# An antibody Fv against small nuclear ribonucleoprotein polypeptide A'

Our target comes from metazoan small nuclear ribonucleoprotein polypeptide A': MVKLSAELIEQAAQYTNPVRDRELDLRGYKIPVLENLGATLDQFDTIDFSDNEIRKLDGFPLLKRLKTVLMNNNRIWERLGESLHTDRFNSKILI

Our starting binder is an antibody Fv: VH: EVQLVESGGGLVQPKGSLKLSCAASGFTFSDFTMNWVRQAPGKGLEWVARIRTKWFNYATYYADSVKDRFTISRDDSQSMLYLQMNNLKTEDTAMYYCVRNGRIGPRVSDPDNHWYWGQGTLVTVSA VL: DIQMTQSTSSLSASLGDRVTISCRASQDINLFLNWYQQKPDGTVKVLIYYSDKLQSGVPSRFSGSGSGTDYSLTISNLEQEDIATYFCQQLYSSSRTFGGGTKLEIK

Predicted structure:
């Protein structure tokens, strides 16, 4: 299990993806909890959290630039019956 | 081969200024957080400053002992790291090292996950 | 700032010994810790990153362990070339503080 620390966010891979969006690659770290996302400095259009162990879609600060969050192969259970606060970001969540 | 070569050290009087350079080669410089670390004679290692990549707007961080006197900067097109040192004090006398952060991640392998240090450049501040 | 404490500043051991060097953080640093070897000539080599990952080219007699606030570097089968000062560094917070160092001498 790896904590989603500010250092991890700083050192993870960053690049321009095929559609010219700024992307932060946080795939496959075994992250259990979304936290510390202010450390992205709102610089990314896409964050890929695929292949982690995330259970809840919360912990997002206000991230105005963020358009897409990839969440494939996680452990999301809380989406049913919980509010997703879309006013924190204008993003698609792809599971 | 990853290489980091520091330069620009020398003898300077108190309240003077000096600019250090670090020439990087053997890796994609723009993808890595870079640091300055120093060691005063007979003392331990002290982290001085770091600068993040363009993906984080080149955000900078400083040790309290140098804040407002030192400025870290980078030129990604020339693969150069800099340290502008102003209002120098005798306690700034040290060997200054250029240090590349390792990356972290399940798809990160040698050499991108490794940390590299230069050989250092000596700064002497004496009255 | 997170303070890093290496309680032993100097350590003597014999060739072939197993030596453990300790490093304590003032708060949980979540495995974000490196170990460095500084030879007497001043050159610095990275031994261990992320608490227990061995940098390529470092002998396997070096190992790292720990979690939370308490971390250790272990050198098994001590060799003459291991005469050096060993530093830990936390990488968890925005400042990247070092421990005070542990000087290793061989009897």
């Amino acid at each position: 299990m790896v904590k989603l620390s500010a250092e991890l966010i700083e050192q993870a891979a960053q690049y321009t993806n095929p559609v010219r969006d700024r992307e932060l690659d946080l795939r496959g770290y075994k992250i259990p909890v979304l936290e510390n996302l202010g450390a992205t400095l709102d610089q990314f259009d896409t964050i890929d959290f695929s292949d982690n162990e995330i259970r809840k879609l919360d912990g997002f600060p206000l991230l105005k630039r963020l358009k897409t969050v990839l969440m494939n192969n996680n452990r999301i259970w809380e989406r049913l019956g919980e509010s997703l606060h879309t006013d924190r970001f204008n993003s698609k969540i792809l599971i | 081969e990853v290489q980091l070569v520091e330069s620009g050290g020398g003898l300077v009087q108190p309240k003077g200024s000096l600019k250090l350079s670090c020439a990087a080669s053997g890796f994609t410089f723009s993808d890595f957080t870079m640091n300055w670390v120093r060691q005063a004679p007979g003392k331990g290692l002290e982290w001085v400053a770091r600068i993040r990549t363009k993906w984080f707007n080149y955000a900078t961080y400083y040790a309290d002992s140098v804040k407002d006197r030192f400025t870290i900067s980078r030129d990604d097109s020339q693969s150069m790291l800099y340290l502008q040192m102003n209002n120098l004090k005798t306690e700034d006398t040290a060997m200054y090292y250029c240090v590349r952060n390792g990356r972290i991640g399940p798809r990160v392998s040698d050499p991108d996950n490794h940390w590299y240090w230069g050989q250092g450049t000596l700064v002497t501040v004496s009255a | 700032d997170i303070q890093m404490t290496q309680s032993t500043s100097s350590l003597s051991a014999s060739l072939g010994d197993r030596v453990t060097i300790s490093c304590r953080a003032s708060q949980d640093i979540n495995l974000f810790l490196n170990w460095y070897q500084q030879k007497p000539d001043g050159t610095v080599k990275v031994l261990i990153y992320y608490s227990d990952k061995l940098q390529s080219g470092v002998p396997s007699r070096f190992s790292g362990s720990g979690s939370g606030t308490d971390y250790s570097l272990t050198i098994s089968n001590l060799e003459q070339e291991d005469i050096a000062t060993y530093f830990c560094q936390q990488l968890y917070s925005s400042s990247r503080t070092f421990g005070g160092g542990t000087k290793l001498e061989i009897k």

Binder residues carry HC or LC, for heavy or light chain, and unlabelled residues belong to the target. Numbering runs sequentially along each chain, following no antibody scheme. Every structure and binding effect here is computed, and nothing is measured.

Let's look at the site. Glu10, on a target helix, starts out in salt bridges with HC Arg50, HC Arg52 and LC Arg96. HC Trp55 and HC Phe56 lie against Gln14 and Phe44, while HC CDR3 reaches Gln11 and the loop from Arg27 to Tyr29. We compare each step with the best design so far, the reference.

## HC CDR3 and the light-chain rim

We begin with HC p.Asn101Gln/LC p.Asn30Ser. These asparagines only graze Gln11 and Lys3, respectively. The pair seems to diminish predicted affinity sharply, so we keep the starting design. No reliable bound arrangement emerges, and this step cannot tell us which substitution is responsible.

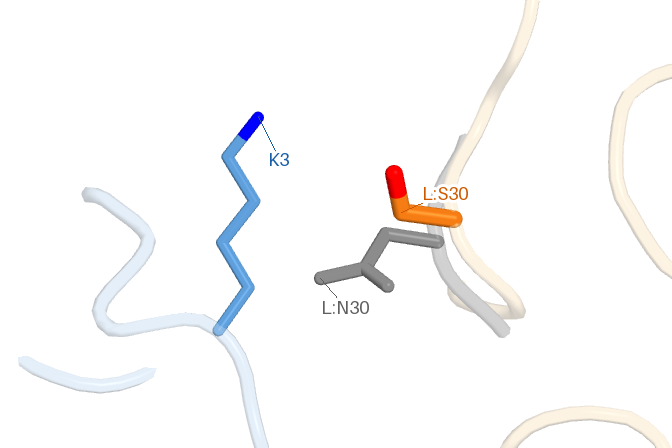
LC p.Asn30Ser near Lys3, overlaid on the earlier pose, with the old side chain gray, the new one orange and the target blue. The close-ups each come from a single predicted structure, whose polar contacts are dashed; the text goes by what most predictions agree on, which may be fewer bonds.

Next comes HC p.Arg103His/LC p.Asn30Glu, where the old residues just brush Gln11 and Lys3. The model suggests that affinity ends up far higher than before, and this becomes the reference. HC His103 rests against Ala12 and Ala13, while LC Glu30 finds no lasting partner. Elsewhere, HC Asp31 gains packing with Tyr15, and HC Thr53 with Gln14. A compact ring plausibly suits those small alanines, though the credit belongs to the pair.

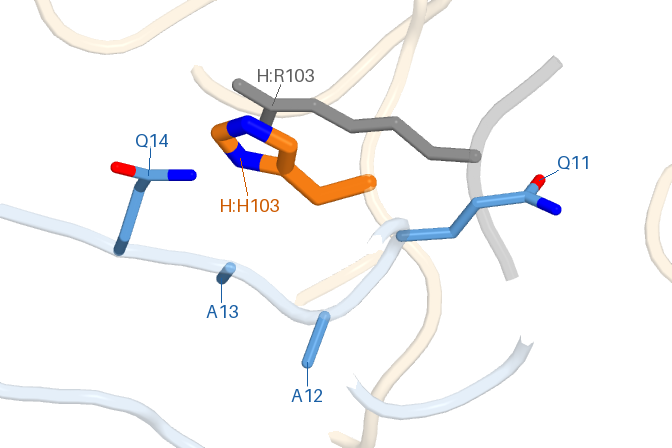
HC p.Arg103His beside Gln11, Ala12, Ala13 and Gln14.

Now take HC p.Asn101Gln alone, at the edge of Gln11. Think of it as a large downgrade to predicted binding, which we discard. Again the binder cannot be placed with confidence. So faint a contact hardly explains that; perhaps the asparagine helps shape HC CDR3.

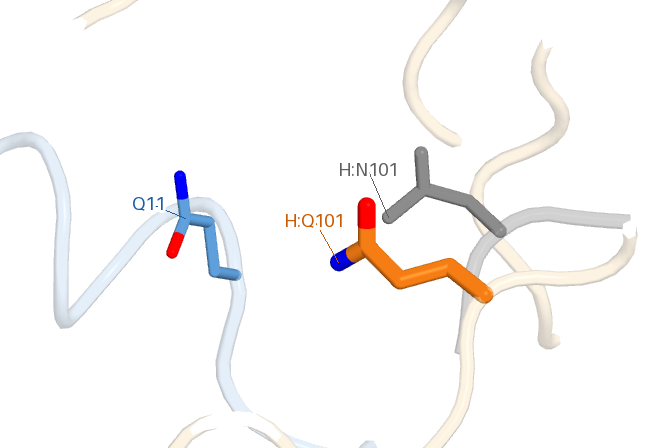
HC p.Asn101Gln near Gln11.

## HC CDR2 and the surroundings of Glu10

HC p.Arg50His replaces an arginine that, in the current reference, no longer holds the target steadily. Predicted binding rises, and we carry the substitution forward. The histidine has no stable contact either, so the benefit is probably indirect. HC Tyr61 gains a hydrogen bond to Glu10, HC Trp55 meets Phe44 and HC Arg52 meets Gln11, although HC His103 leaves the alanines.

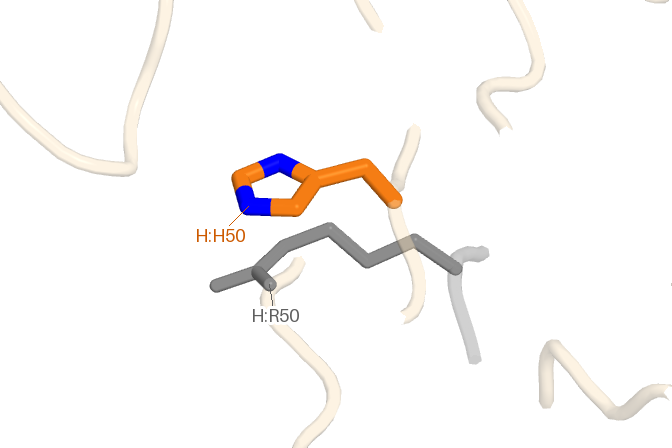
HC p.Arg50His, with no target residue near enough to draw.

With HC p.Trp55Gln, we swap out a ring that lies against Arg22, Gln43 and Phe44. Computed against the reference, the outcome is about flat, and tryptophan stays. Glutamine still reaches Gln43 and Phe44 and picks up Gln14, suggesting that this position can manage without an aromatic ring.

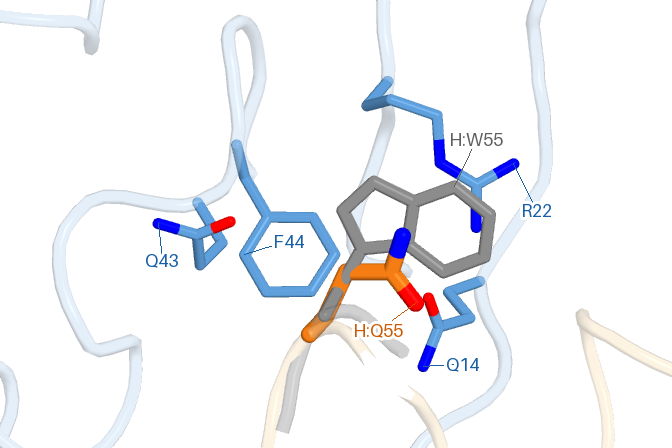
HC p.Trp55Gln among Gln14, Arg22, Gln43 and Phe44.

HC p.Asn101Thr/LC p.Ser94His changes residues that skim Gln11 and Glu7, respectively. For predicted binding, this step is very harmful, and we drop it. HC Thr101 has no regular partner. LC His94 presses on Glu10 and hydrogen-bonds to it, but HC Arg52 loses its salt bridge there. That may be a poor trade, or HC CDR3 may miss its asparagine.

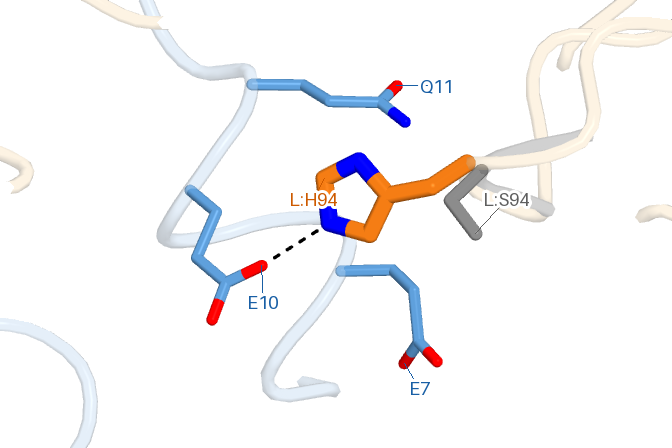
LC p.Ser94His with Glu7, Glu10 and Gln11.

## Across the heavy-chain loops

Consider HC p.Asp31His/HC p.Pro106Met. The aspartate touches Tyr15 and forms a salt bridge with Arg22; the proline sits on Gly28 and Tyr29. The pair seems to cut modelled affinity severely, so the reference stands. Methionine keeps the proline's partners, whereas histidine only grazes Gln14 and Arg22. The lost charge pair is a reasonable suspect, though proline's rigidity could matter too.

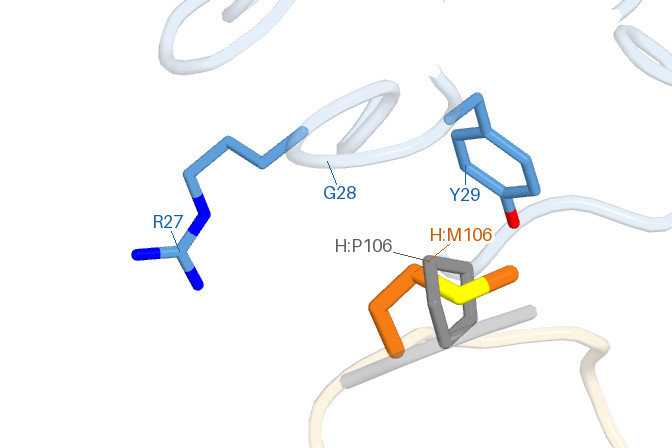
HC p.Pro106Met beside Arg27, Gly28 and Tyr29.

HC p.Asn57Gly removes a side chain that scarcely reaches Leu41. The model leaves affinity roughly where it was, and we retain asparagine. Glycine makes similarly faint contact, so the side chain probably contributes little in this reference.

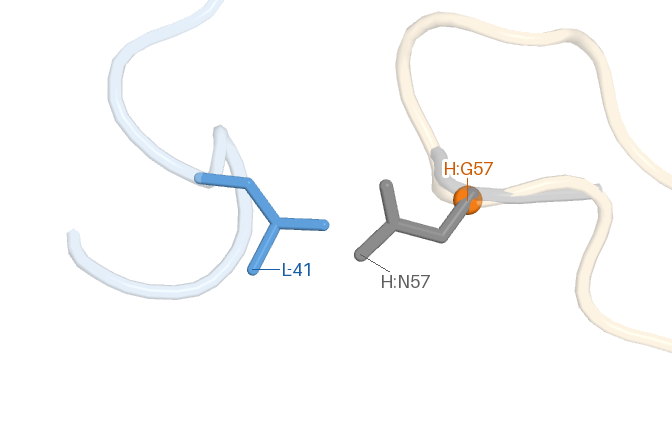
HC p.Asn57Gly near Leu41.

What about HC p.Phe56Asn/HC p.Arg107Pro? The phenylalanine nestles among Ile9, Glu10, Gln14 and Phe44. The arginine pairs with Asp25 and lies against the like-charged Arg27. Count this as a major downgrade to computed binding; we keep neither substitution. HC Asn56 merely brushes the target, and HC Pro107 has no persistent contact. Losing either the nonpolar packing or the salt bridge could explain the fall.

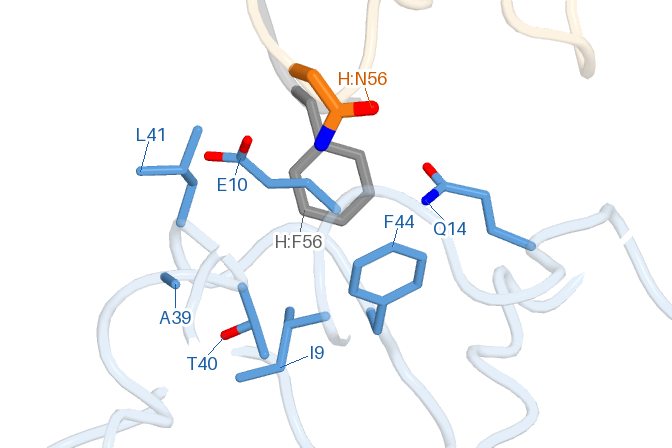
HC p.Phe56Asn with Ile9, Glu10, Gln14, Leu41 and Phe44.

## HC CDR2 and the light-chain loops

In HC p.Thr53Ser/LC p.Phe32Leu, the outgoing threonine touches and hydrogen-bonds to Gln14, and the phenylalanine covers Val2, Leu8 and Tyr29. Predicted binding stays about level, leaving the reference unchanged. Both smaller residues largely let go, and HC Arg52 loses its bridge to Glu10. However, HC Thr33 gains a hydrogen bond to Glu10 and HC His103 returns to the alanines, which may compensate.

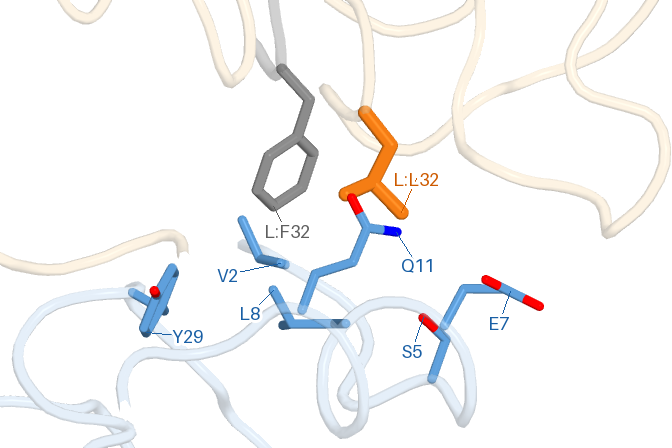
LC p.Phe32Leu with Val2, Glu7, Leu8, Gln11 and Tyr29.

HC p.Phe56Trp/LC p.Ser94Arg enlarges both the ring among Ile9, Glu10, Gln14 and Phe44 and the serine bordering Glu7. Against the reference, the computed outcome is strongly negative, and we set the pair aside. Tryptophan extends to Ala39 and Leu41 and hydrogen-bonds to Gln14, while HC Thr53 loses its own bond there. LC Arg94 finds no steady partner. Extra bulk at either position may unsettle its neighbours.

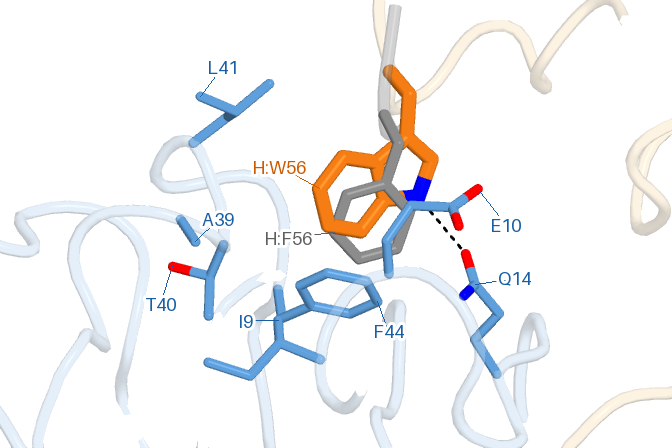
HC p.Phe56Trp with Ile9, Glu10, Gln14, Ala39, Leu41 and Phe44.

We turn to HC p.Arg52Lys/LC p.Phe32Trp. The arginine bridges Glu7 and Glu10 and touches Gln11; the phenylalanine meets Val2, Leu8 and Tyr29. For predicted binding, the step is essentially inconsequential and is not carried forward. Lysine keeps the Glu10 salt bridge, and tryptophan leans on Leu8 and Gln11. Preserving charge and aromatic character may suffice, with new backbone hydrogen bonds from HC Ile104 perhaps offsetting losses elsewhere.

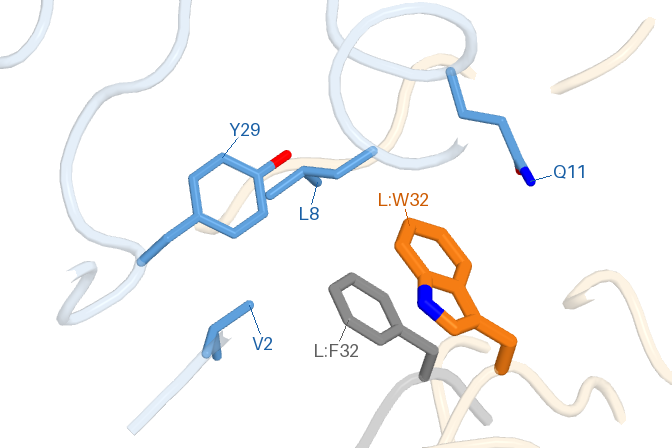
LC p.Phe32Trp with Val2, Leu8, Gln11 and Tyr29.

HC p.Phe56Tyr/LC p.Phe32Tyr adds a hydroxyl to each ring, the first beside Ile9 and Phe44, the second beside Val2, Leu8 and Tyr29. This seems to weaken predicted affinity greatly, so both phenylalanines stay. Yet HC Tyr56 hydrogen-bonds to the Ile9 backbone, and LC Tyr32 to Ser5 and the Leu8 backbone. Burying a hydroxyl means stripping away its water, and these bonds may not repay that cost. We cannot separate the two effects.

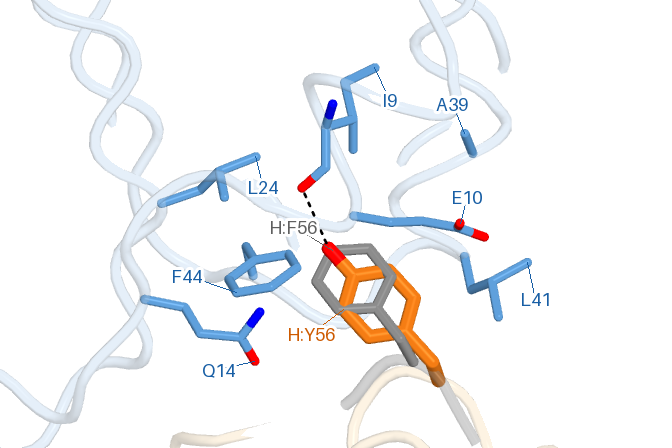
HC p.Phe56Tyr with Ile9, Glu10, Gln14, Leu41 and Phe44.

## The CDR3 loops

LC p.Leu91Ile/LC p.Ser94Ala alters residues in light contact with Gln11 and Glu7, respectively. The model puts affinity higher than before, giving us a new reference. The LC Ile91 backbone hydrogen-bonds to Gln11, while LC Ala94 still only skims Glu7. HC Thr33 gains a bond to Glu10 and HC Asn57 settles against Leu41, although HC Arg107 releases Asp25. Together, the substitutions may seat the loop more favorably against the helix.

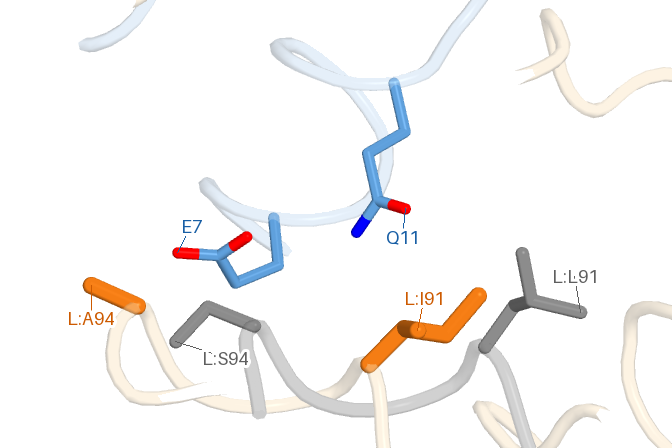
LC p.Leu91Ile/LC p.Ser94Ala beside Glu7 and Gln11.

HC p.Pro106Val replaces the ring resting on Gly28 and Tyr29. Think of it as roughly neutral for predicted binding, so proline remains. Valine keeps Gly28 but gives up Tyr29, which suggests that the proline ring is not essential.

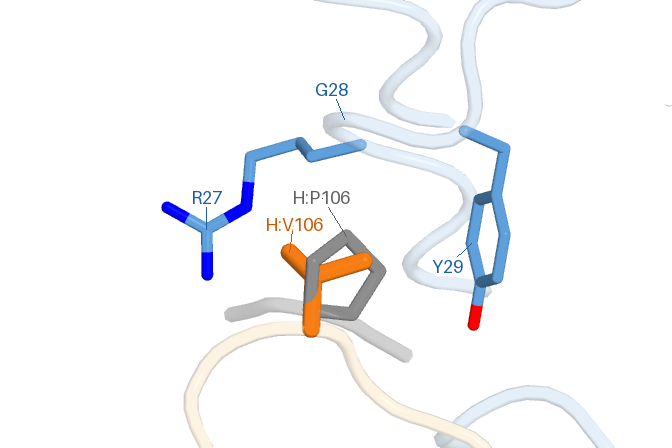
HC p.Pro106Val beside Arg27, Gly28 and Tyr29.

## The whole interface

Our best design carries HC p.Arg50His/HC p.Arg103His/LC p.Asn30Glu/LC p.Leu91Ile/LC p.Ser94Ala. It is predicted to bind far better than the start, with a confidently modelled interface.

Here is its sequence: VH: EVQLVESGGGLVQPKGSLKLSCAASGFTFSDFTMNWVRQAPGKGLEWVAHIRTKWFNYATYYADSVKDRFTISRDDSQSMLYLQMNNLKTEDTAMYYCVRNGHIGPRVSDPDNHWYWGQGTLVTVSA VL: DIQMTQSTSSLSASLGDRVTISCRASQDIELFLNWYQQKPDGTVKVLIYYSDKLQSGVPSRFSGSGSGTDYSLTISNLEQEDIATYFCQQIYSASRTFGGGTKLEIK

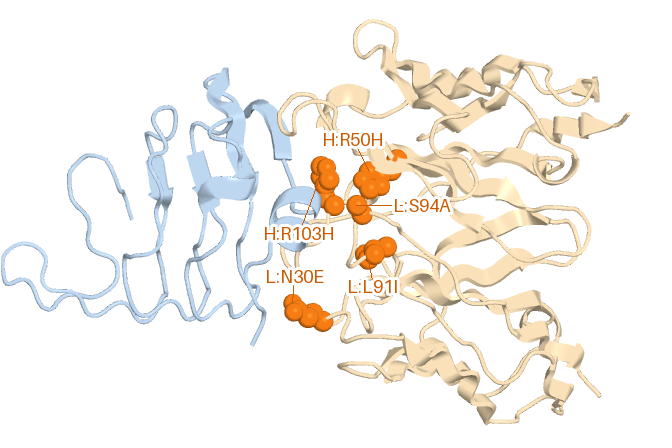
The final complex, with the target pale blue, the binder pale orange and side chains that differ from the start as orange spheres.

So what does this target want? The predictions favor positive charge facing Glu7 and Glu10, supplied by HC Arg52 and LC Arg96, and an acid, HC Asp31, facing Arg22. They favor compact HC His103 over Ala12 and Ala13, with backbone hydrogen bonds from HC Ile104 and LC Ile91 to Gln11. HC CDR3 also covers Gly28 and Tyr29, and HC Arg107 now pairs with Asp51.

They also favor keeping HC Phe56 against Ile9 and Phe44, avoiding polar or larger replacements, and keeping LC position 94 small. Like the case for HC Asp31 and HC His103, that advice rests on paired substitutions. HC positions 55, 57 and 106 each tolerate at least one alternative.

Above all, the predictions advise against replacing HC Asn101, however slight its contact, and against assuming that an extra hydrogen bond makes a better design.